# Side-chain swaps in a minibinder against a bacterial NUDIX hydrolase

The target is a bacterial NUDIX hydrolase, from a family of enzymes that typically cleave nucleoside diphosphate derivatives. The site spans a helix, a neighboring strand and nearby loops, and the binder is a 79-residue minibinder.

Target sequence: MLIRKAGAIILSSDSSDKVGLIYRTKQKDWSFPKGHIESEESSFEAMIREVVEESGLKVKLLQELPDMNYVDSQGNEVLISMYLVKSMDDNNTFGKSGDDVVEWVKIEEVSEILTYENLKKYYREILPIIFSYKSVQE

Starting binder: MKLKEVEFQPIDDISGEFDYEEVIEKIDKKIEEISDDDMEYMYFQFDDYALVFVISPKDLYRFRVYEKDGEIKVKLKKR

Structure prediction before any mutation:
Amino acid sequence: MLIRKAGAIILSSDSSDKVGLIYRTKQKDWSFPKGHIESEESSFEAMIREVVEESGLKVKLLQELPDMNYVDSQGNEVLISMYLVKSMDDNNTFGKSGDDVVEWVKIEEVSEILTYENLKKYYREILPIIFSYKSVQE
Amino acid sequence: MKLKEVEFQPIDDISGEFDYEEVIEKIDKKIEEISDDDMEYMYFQFDDYALVFVISPKDLYRFRVYEKDGEIKVKLKKR
């Protein structure tokens, strides 16, 4: 009944105001990088693995974010440990696997582009945190 | 929100509890036993240990770095 995942919101490497989103070519949807926590993995380790696999990006940790929690279409509770990270090089794809695409989206446009309502809601709740890092970079 | 006891530093600019050159040397010796690929590294410092991710074009390796009896140890974690 409880599904545990980890994921990240990735800020662009420049002092820019962009977030890296994943377009999943098979599902044809826009989301954050995330996936199941595997055995012997902490949530942090799972987040890094999913970020590398889905984007090829190297990142630094800025802070932990509130967990994302929802019920899936099968009635399972899903709990996603979330992290705010910063890309070290927006163009890096070393270690990326699969056909999914990374797109860098302006912070204020992310909510519109995300496919699912639970993601849009979550993003709006954490947006003030993101803005605190944008002002530091300027 | 405050960060837990996690400090992020790129692998080529480690500042913290462990000697960067010693950590990298020990990890490289273990990596050379299993791969000739080019590698990229990420280093994360926690309170009393570090995690180092070693990335190749097709694999991700995780090392735990810690101190035992005054000596830096690196342990490759299983997937």

The target's helix presents Phe44, Glu45, Ile48, Arg49, Val52 and Glu53. Its strand runs from Val59 to Leu61, with Lys58, Asn92 and Phe94 in loops. All structures and binding effects here, however plausible, are computed rather than measured. Every swap is made in the binder, on the best design so far.

## 1. Leu3 to Tyr, Arg62 to His, Arg79 to Asn

Leu3 packs against target Leu62, Arg62 forms a salt bridge with target Glu45, and Arg79 grazes the surface. This mutant is a predicted loser for binding. His62 still touches Glu45 but without the bridge, while Tyr3 and Asn79 make no lasting contact. The lost charge pair may matter, though no swap is isolated.

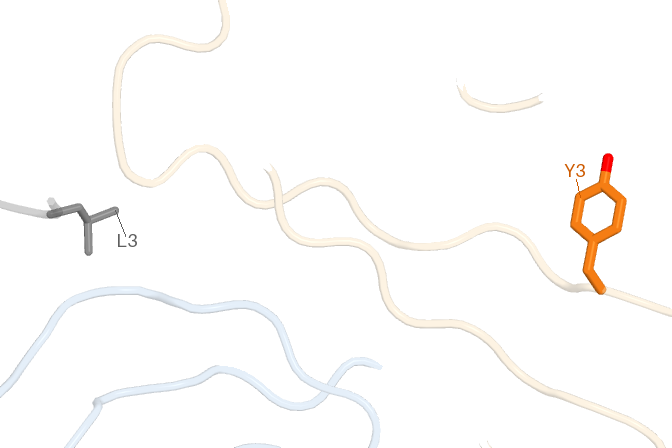
Leu3 to Tyr, with the old side chain gray and the new one orange; target residues, blue in close-ups, are too distant to appear. The close-ups each come from a single predicted structure, whose polar contacts are dashed; a bond that most other predictions lack is treated as absent in the text.

## 2. Leu60 to Trp

Leu60, on a strand, rests against target Arg49. Predicted engagement is greatly reduced. Trp60 touches target Arg49 and Val52 and hydrogen-bonds to Glu53, and new contacts form elsewhere. These gains do not explain the result; the bulky ring may disturb the fit against the helix.

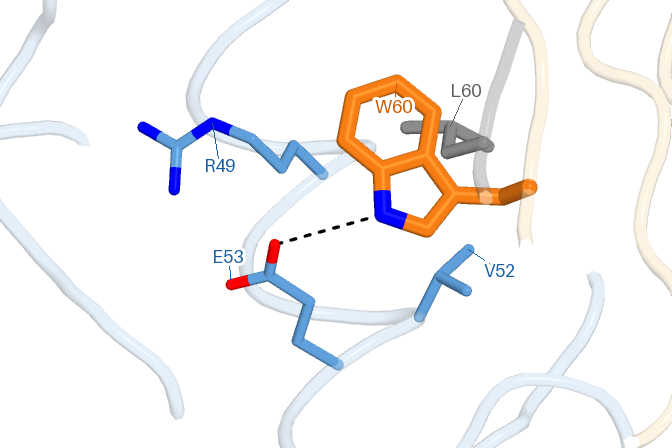
Leu60 to Trp, with target Arg49, Val52 and Glu53.

## 3. Glu40 to Trp

Binder Glu40 forms a salt bridge with target Lys58, hydrogen-bonds to Asn92 and packs against Phe94. The mutant looks like a step backward in predicted binding. Trp40 touches Lys58 and Phe94 but loses both polar links, which packing apparently cannot replace.

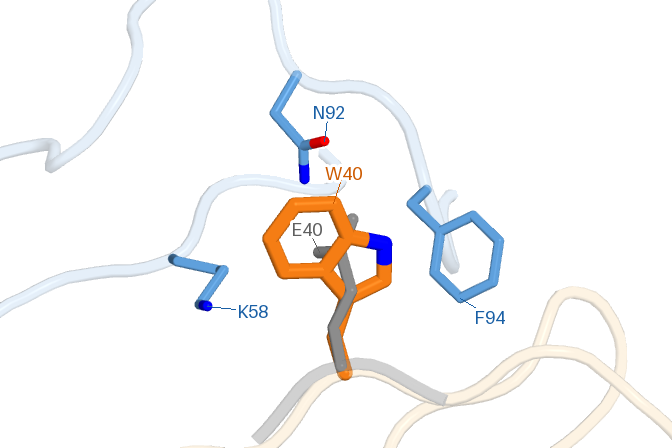
Glu40 to Trp, with target Lys58, Asn92 and Phe94.

## 4. Phe44 to Leu

Binder Phe44, on a strand, packs against the target's own Phe44 and Ile48. The swap is predicted to be a heavy loser, and no reliable pose emerges. Leucine is hydrophobic but smaller, so this patch probably needs the reach and flat face of the ring.

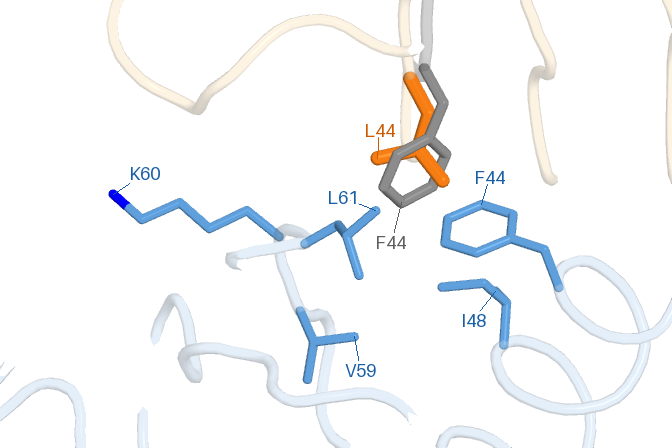
Phe44 to Leu, with target Phe44, Ile48 and Val59 to Leu61.

## 5. Leu51 to Asn, Pro57 to Trp

Leu51 lies against target Glu45, and Pro57, in a loop, against target Phe94. Modelled engagement falls sharply, leaving the binder's placement uncertain. A polar group on the strand or added bulk in the loop could be responsible.

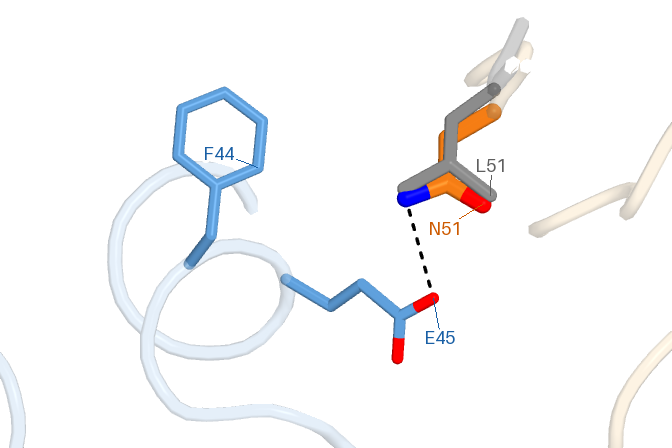
Leu51 to Asn, with target Phe44 and Glu45.

## 6. Val6 to Arg, Arg79 to Glu

Val6 packs against target Leu61, while Arg79 only brushes target Glu38, Glu41 and Arg49. In predicted binding, the mutant looks like a wash and is not kept. Neither new residue holds a contact, and binder Phe8 shifts from target Lys60 and Met88 to Phe44. These edge contacts appear dispensable.

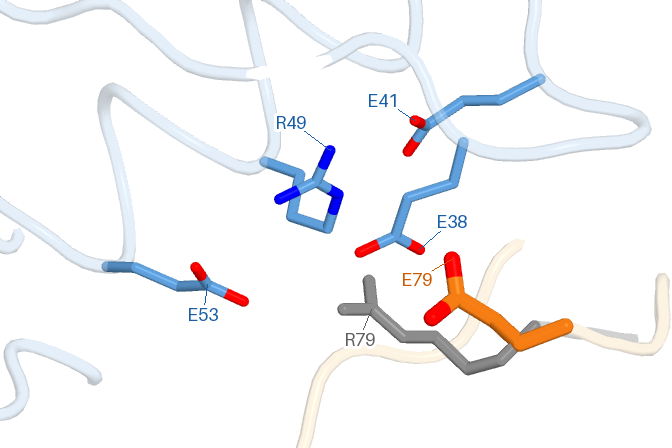
Arg79 to Glu, with target Glu38, Glu41, Arg49 and Glu53.

## 7. Lys4 to Gln

Lys4 packs against target Glu64 and forms a salt bridge with it. The swap is predicted to be neutral and is not retained. Gln4 has no stable contact, suggesting that the bridge adds little, as is common for charge pairs exposed to water.

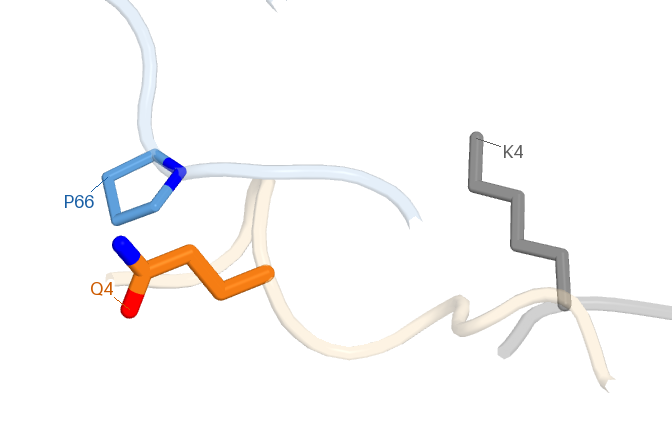
Lys4 to Gln, with target Pro66.

## 8. Phe44 to Trp

Binder Phe44 again starts against target Phe44 and Ile48. Computed engagement is far below that of the best design so far, and no dependable pose is found. With both leucine and tryptophan faring badly, the position seems to need phenylalanine's particular size and shape.

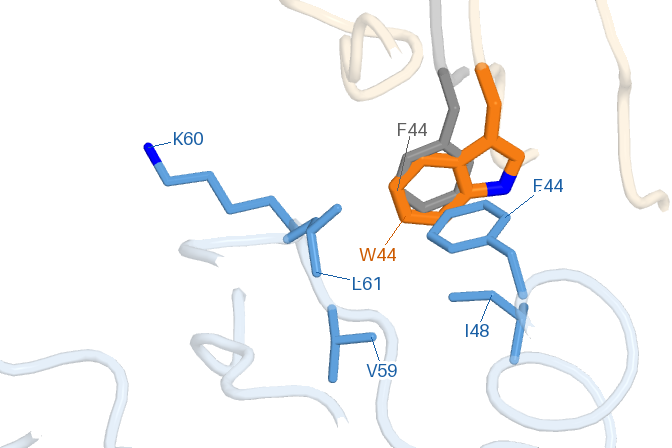
Phe44 to Trp, with target Phe44, Ile48 and Val59 to Leu61.

## 9. Leu3 to Phe, Leu51 to Phe, Pro57 to Met

The original residues touch target Leu62, Glu45 and Phe94, respectively. The mutant looks like a large step backward in predicted binding and cannot be placed with confidence. All three side chains grow, so crowding is plausible, but the effect cannot be assigned to one.

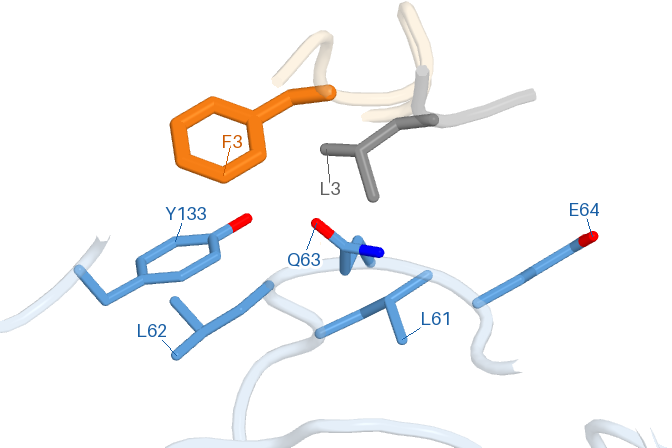
Leu3 to Phe, with target Leu61 to Glu64 and Tyr133.

## 10. Glu7 to Ala

Glu7, on a short strand, has no lasting target contact. The swap is a predicted winner and is carried forward. Ala7 lightly touches target Val59, Lys60 and Met88, while binder Phe8 leaves Lys60. A small, uncharged side chain may sit more easily beside this partly hydrophobic surface.

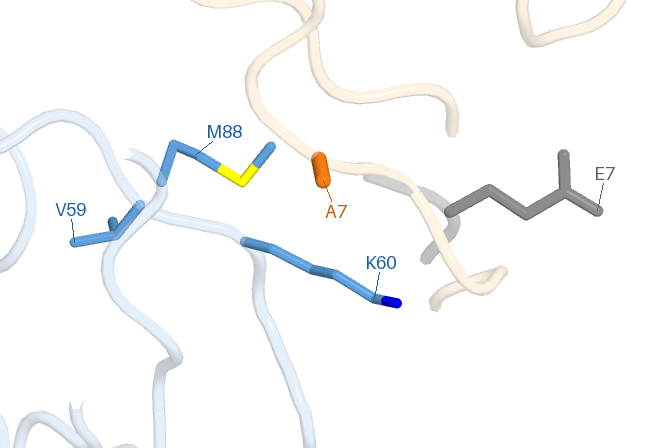
Glu7 to Ala, with target Val59, Lys60 and Met88.

## 11. Phe53 to Trp

Phe53 lies on the target helix, against Phe44, Glu45 and Ile48. Predicted engagement drops steeply, and no credible pose remains. The larger ring probably does not fit between the binder's sheet and the helix.

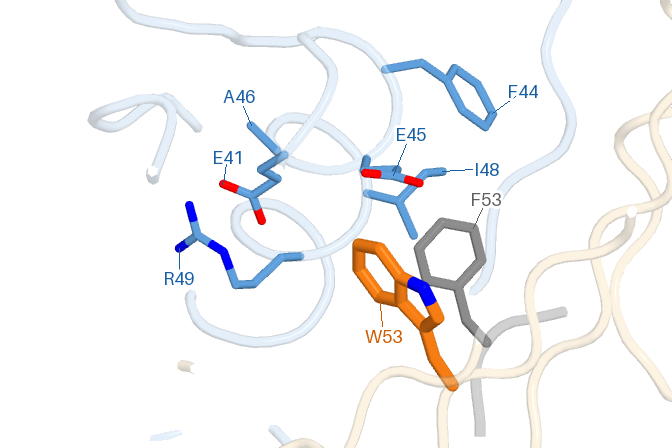
Phe53 to Trp, with target Phe44, Glu45, Ile48 and Arg49 among the residues drawn.

## 12. Ile27 to Val, Pro57 to Glu

Ile27 sits in the binder's helix without target contact, and Pro57 touches target Phe94. The mutant looks like an improvement in predicted binding, and both swaps are kept. Glu57 still packs against Phe94, while binder Ile55 loses that contact. The contacts do not explain the gain, and neither swap can be credited alone.

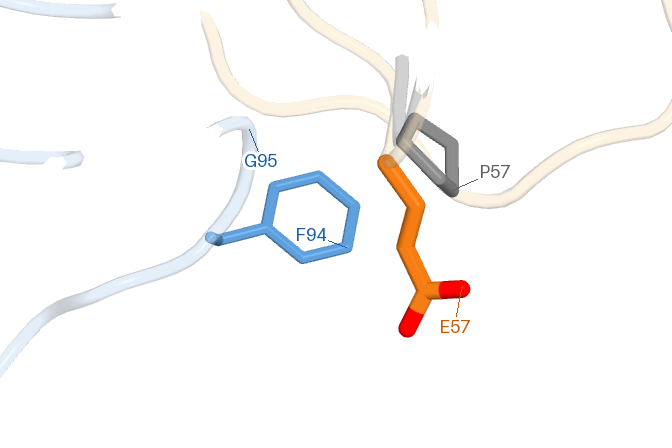
Pro57 to Glu, with target Phe94 and Gly95.

## 13. Glu5 to Leu

Glu5, on the first strand, makes no steady contact. This swap is a predicted winner and joins the best design so far. Leu5 also stays off the target, but binder Val6 now meets target Lys58, and binder Gln9 packs against Lys60 and hydrogen-bonds to the Leu61 backbone. Binder Glu40 loses some packing against Lys58. The benefit seems indirect, perhaps from a reseating of this segment.

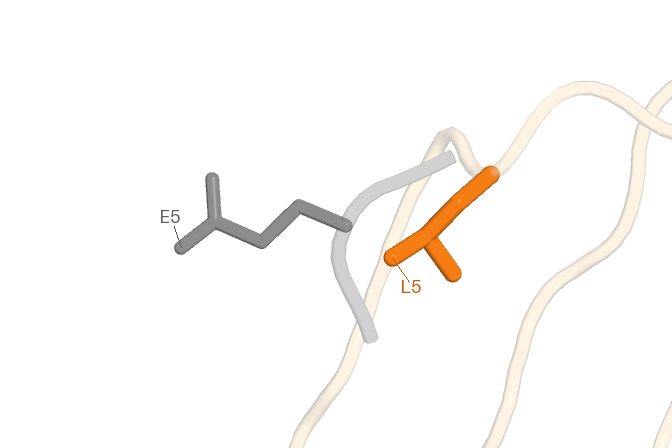
Glu5 to Leu, with no target residue near enough to draw.

## 14. Phe44 to Glu, Leu60 to Val

Binder Phe44 contacts target Phe44 and Ile48, and Leu60 now contacts target Arg49 and Val52. Modelled engagement is greatly reduced, with no trustworthy pose. A charge on the hydrophobic patch is the likely cause, given the earlier sensitivity of position 44, though the shorter Val60 may contribute.

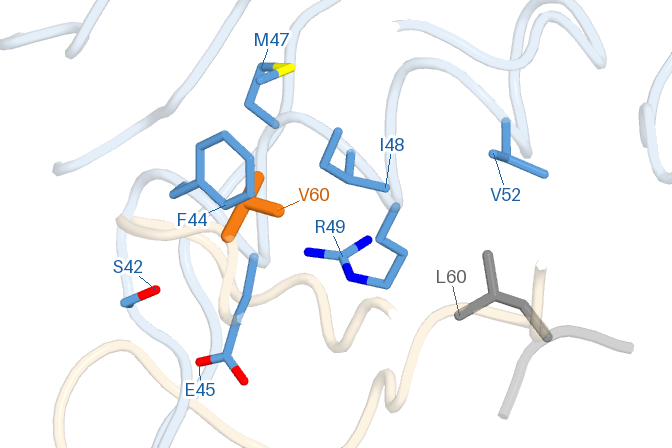
Leu60 to Val, laid onto the earlier pose, with target residues including Ile48, Arg49 and Val52.

## 15. Glu40 to Ile

Binder Glu40 retains its links to target Lys58, Asn92 and Phe94. The mutant looks like a step backward in predicted binding. Like tryptophan, Ile40 packs against Lys58 and Phe94 but forfeits the salt bridge and hydrogen bond. Two hydrophobic residues of different sizes thus point to the value of the carboxylate.

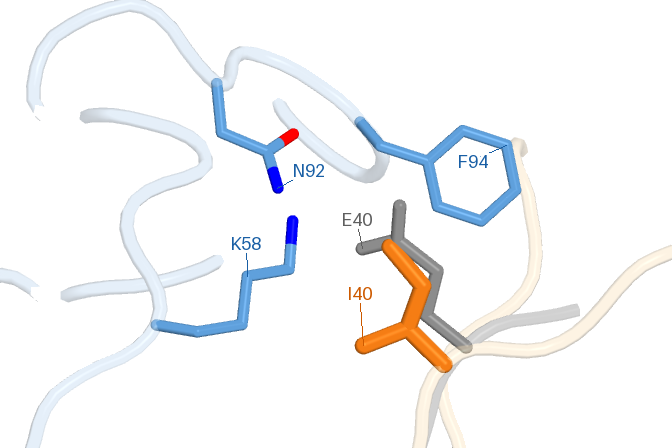
Glu40 to Ile, with target Lys58, Asn92 and Phe94.

## 16. Lys73 to Glu

Lys73, on the last strand, does not engage the target. The swap is neutral for predicted binding and is not kept. Glu73 makes no contact either, and a hydrogen bond to the target's Glu40 backbone passes from binder Lys77 to Arg64. Distance from the interface probably makes the charge reversal harmless.

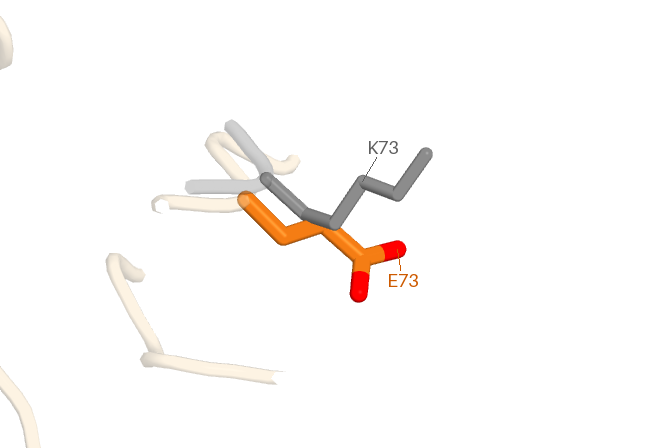
Lys73 to Glu, with no target residue within drawing range.

## 17. Met42 to Asp

Met42, on a strand, packs against target Lys58. Predicted engagement is much lower. Asp42 touches Lys58 without forming a salt bridge, and binder Glu40 loses its hydrogen bond to target Asn92, among other shifts. Methionine probably suits the hydrocarbon stem of the lysine, where a short, charged side chain would be costly to bury.

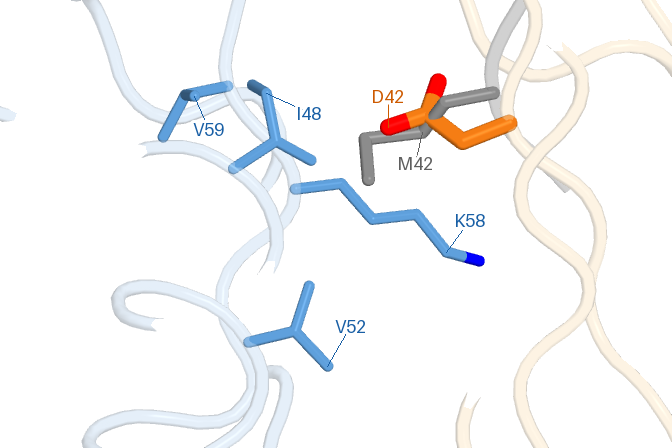
Met42 to Asp, with target Ile48, Val52, Lys58 and Val59.

## 18. Phe53 to Leu, Ile55 to Gln

Phe53 covers target Glu45 and Ile48, while Ile55 now touches target Val52, Lys58 and Phe94. The mutant looks like a step backward in computed binding. Leu53 keeps only Ile48, Gln55 keeps only Val52, and binder Ile11 and Leu60 also lose packing. Thinner hydrophobic coverage is the likely reason, though each swap's share is unknown.

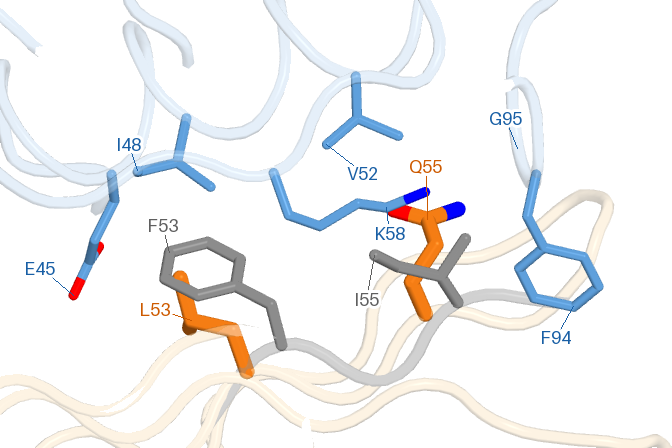
Phe53 to Leu and Ile55 to Gln, with target residues including Glu45, Ile48, Val52, Lys58 and Phe94.

## 19. Phe8 to Lys, Gly16 to Lys, Tyr20 to Phe

Phe8 no longer holds a target contact, and neither does Gly16, in a loop, or Tyr20, in the helix. The mutant is a predicted winner, and all three swaps are kept. None of the new residues engages the target directly. Binder Ile11 reaches target Phe44 as binder Leu51 leaves it, and binder Arg79 forms a salt bridge with target Glu53. The gain appears indirect and cannot be traced to one swap.

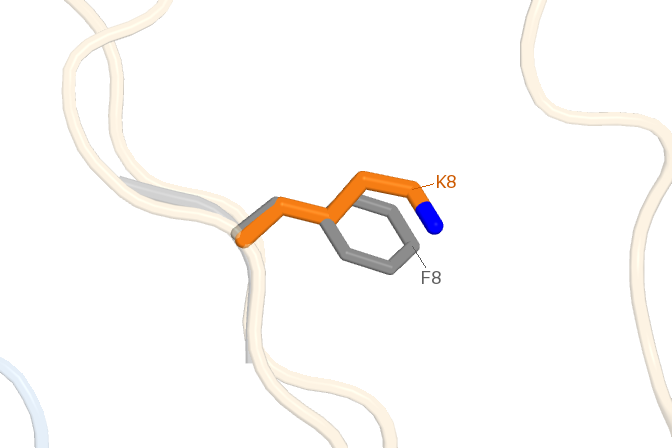
Phe8 to Lys, with no target residue close enough to show.

## The final design

The best design overall carries Glu5 to Leu, Glu7 to Ala, Phe8 to Lys, Gly16 to Lys, Tyr20 to Phe, Ile27 to Val and Pro57 to Glu. It is predicted to bind far better than the start, with a confidently modelled interface.

Final binder: MKLKLVAKQPIDDISKEFDFEEVIEKVDKKIEEISDDDMEYMYFQFDDYALVFVISEKDLYRFRVYEKDGEIKVKLKKR

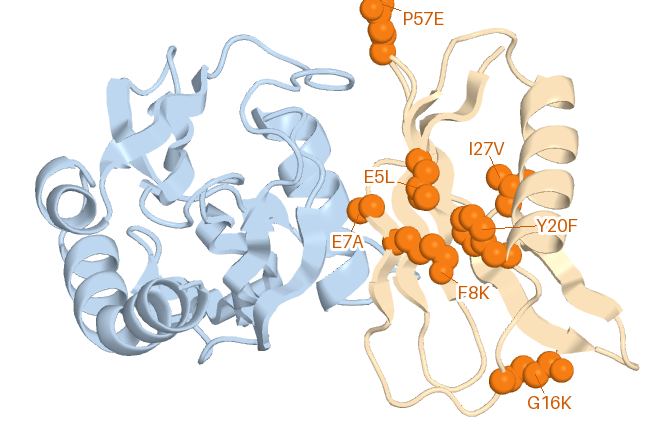
The final complex, with the target pale blue, the binder pale orange and the changed side chains as orange spheres.

## What the target wants

The predictions favor a closely fitted hydrophobic sheet against the target's helix. Binder positions 44 and 53 are best served by phenylalanine, with both rings meeting target Ile48. Leu60 suits target Arg49 and Val52, and Met42 suits the stem of target Lys58. Binder Leu51 and Ile55 also appear worth keeping, although neither is tested alone.

Around this core, the predictions favor glutamate at binder position 40 for target Lys58 and Asn92. Binder Arg62 and Lys77 pair with target Glu45, but their individual value is less certain. Along the target's strand, the favored arrangement has a small Ala7 by target Met88, and binder Gln9 and Ile11 against target Leu61.

The predictions disfavor tryptophan at binder positions 44, 53 and 60, leucine at 44, an acid at 42 and hydrophobic residues at 40. The modelled gains come from the edge of the interface and beyond, with the core residues left intact.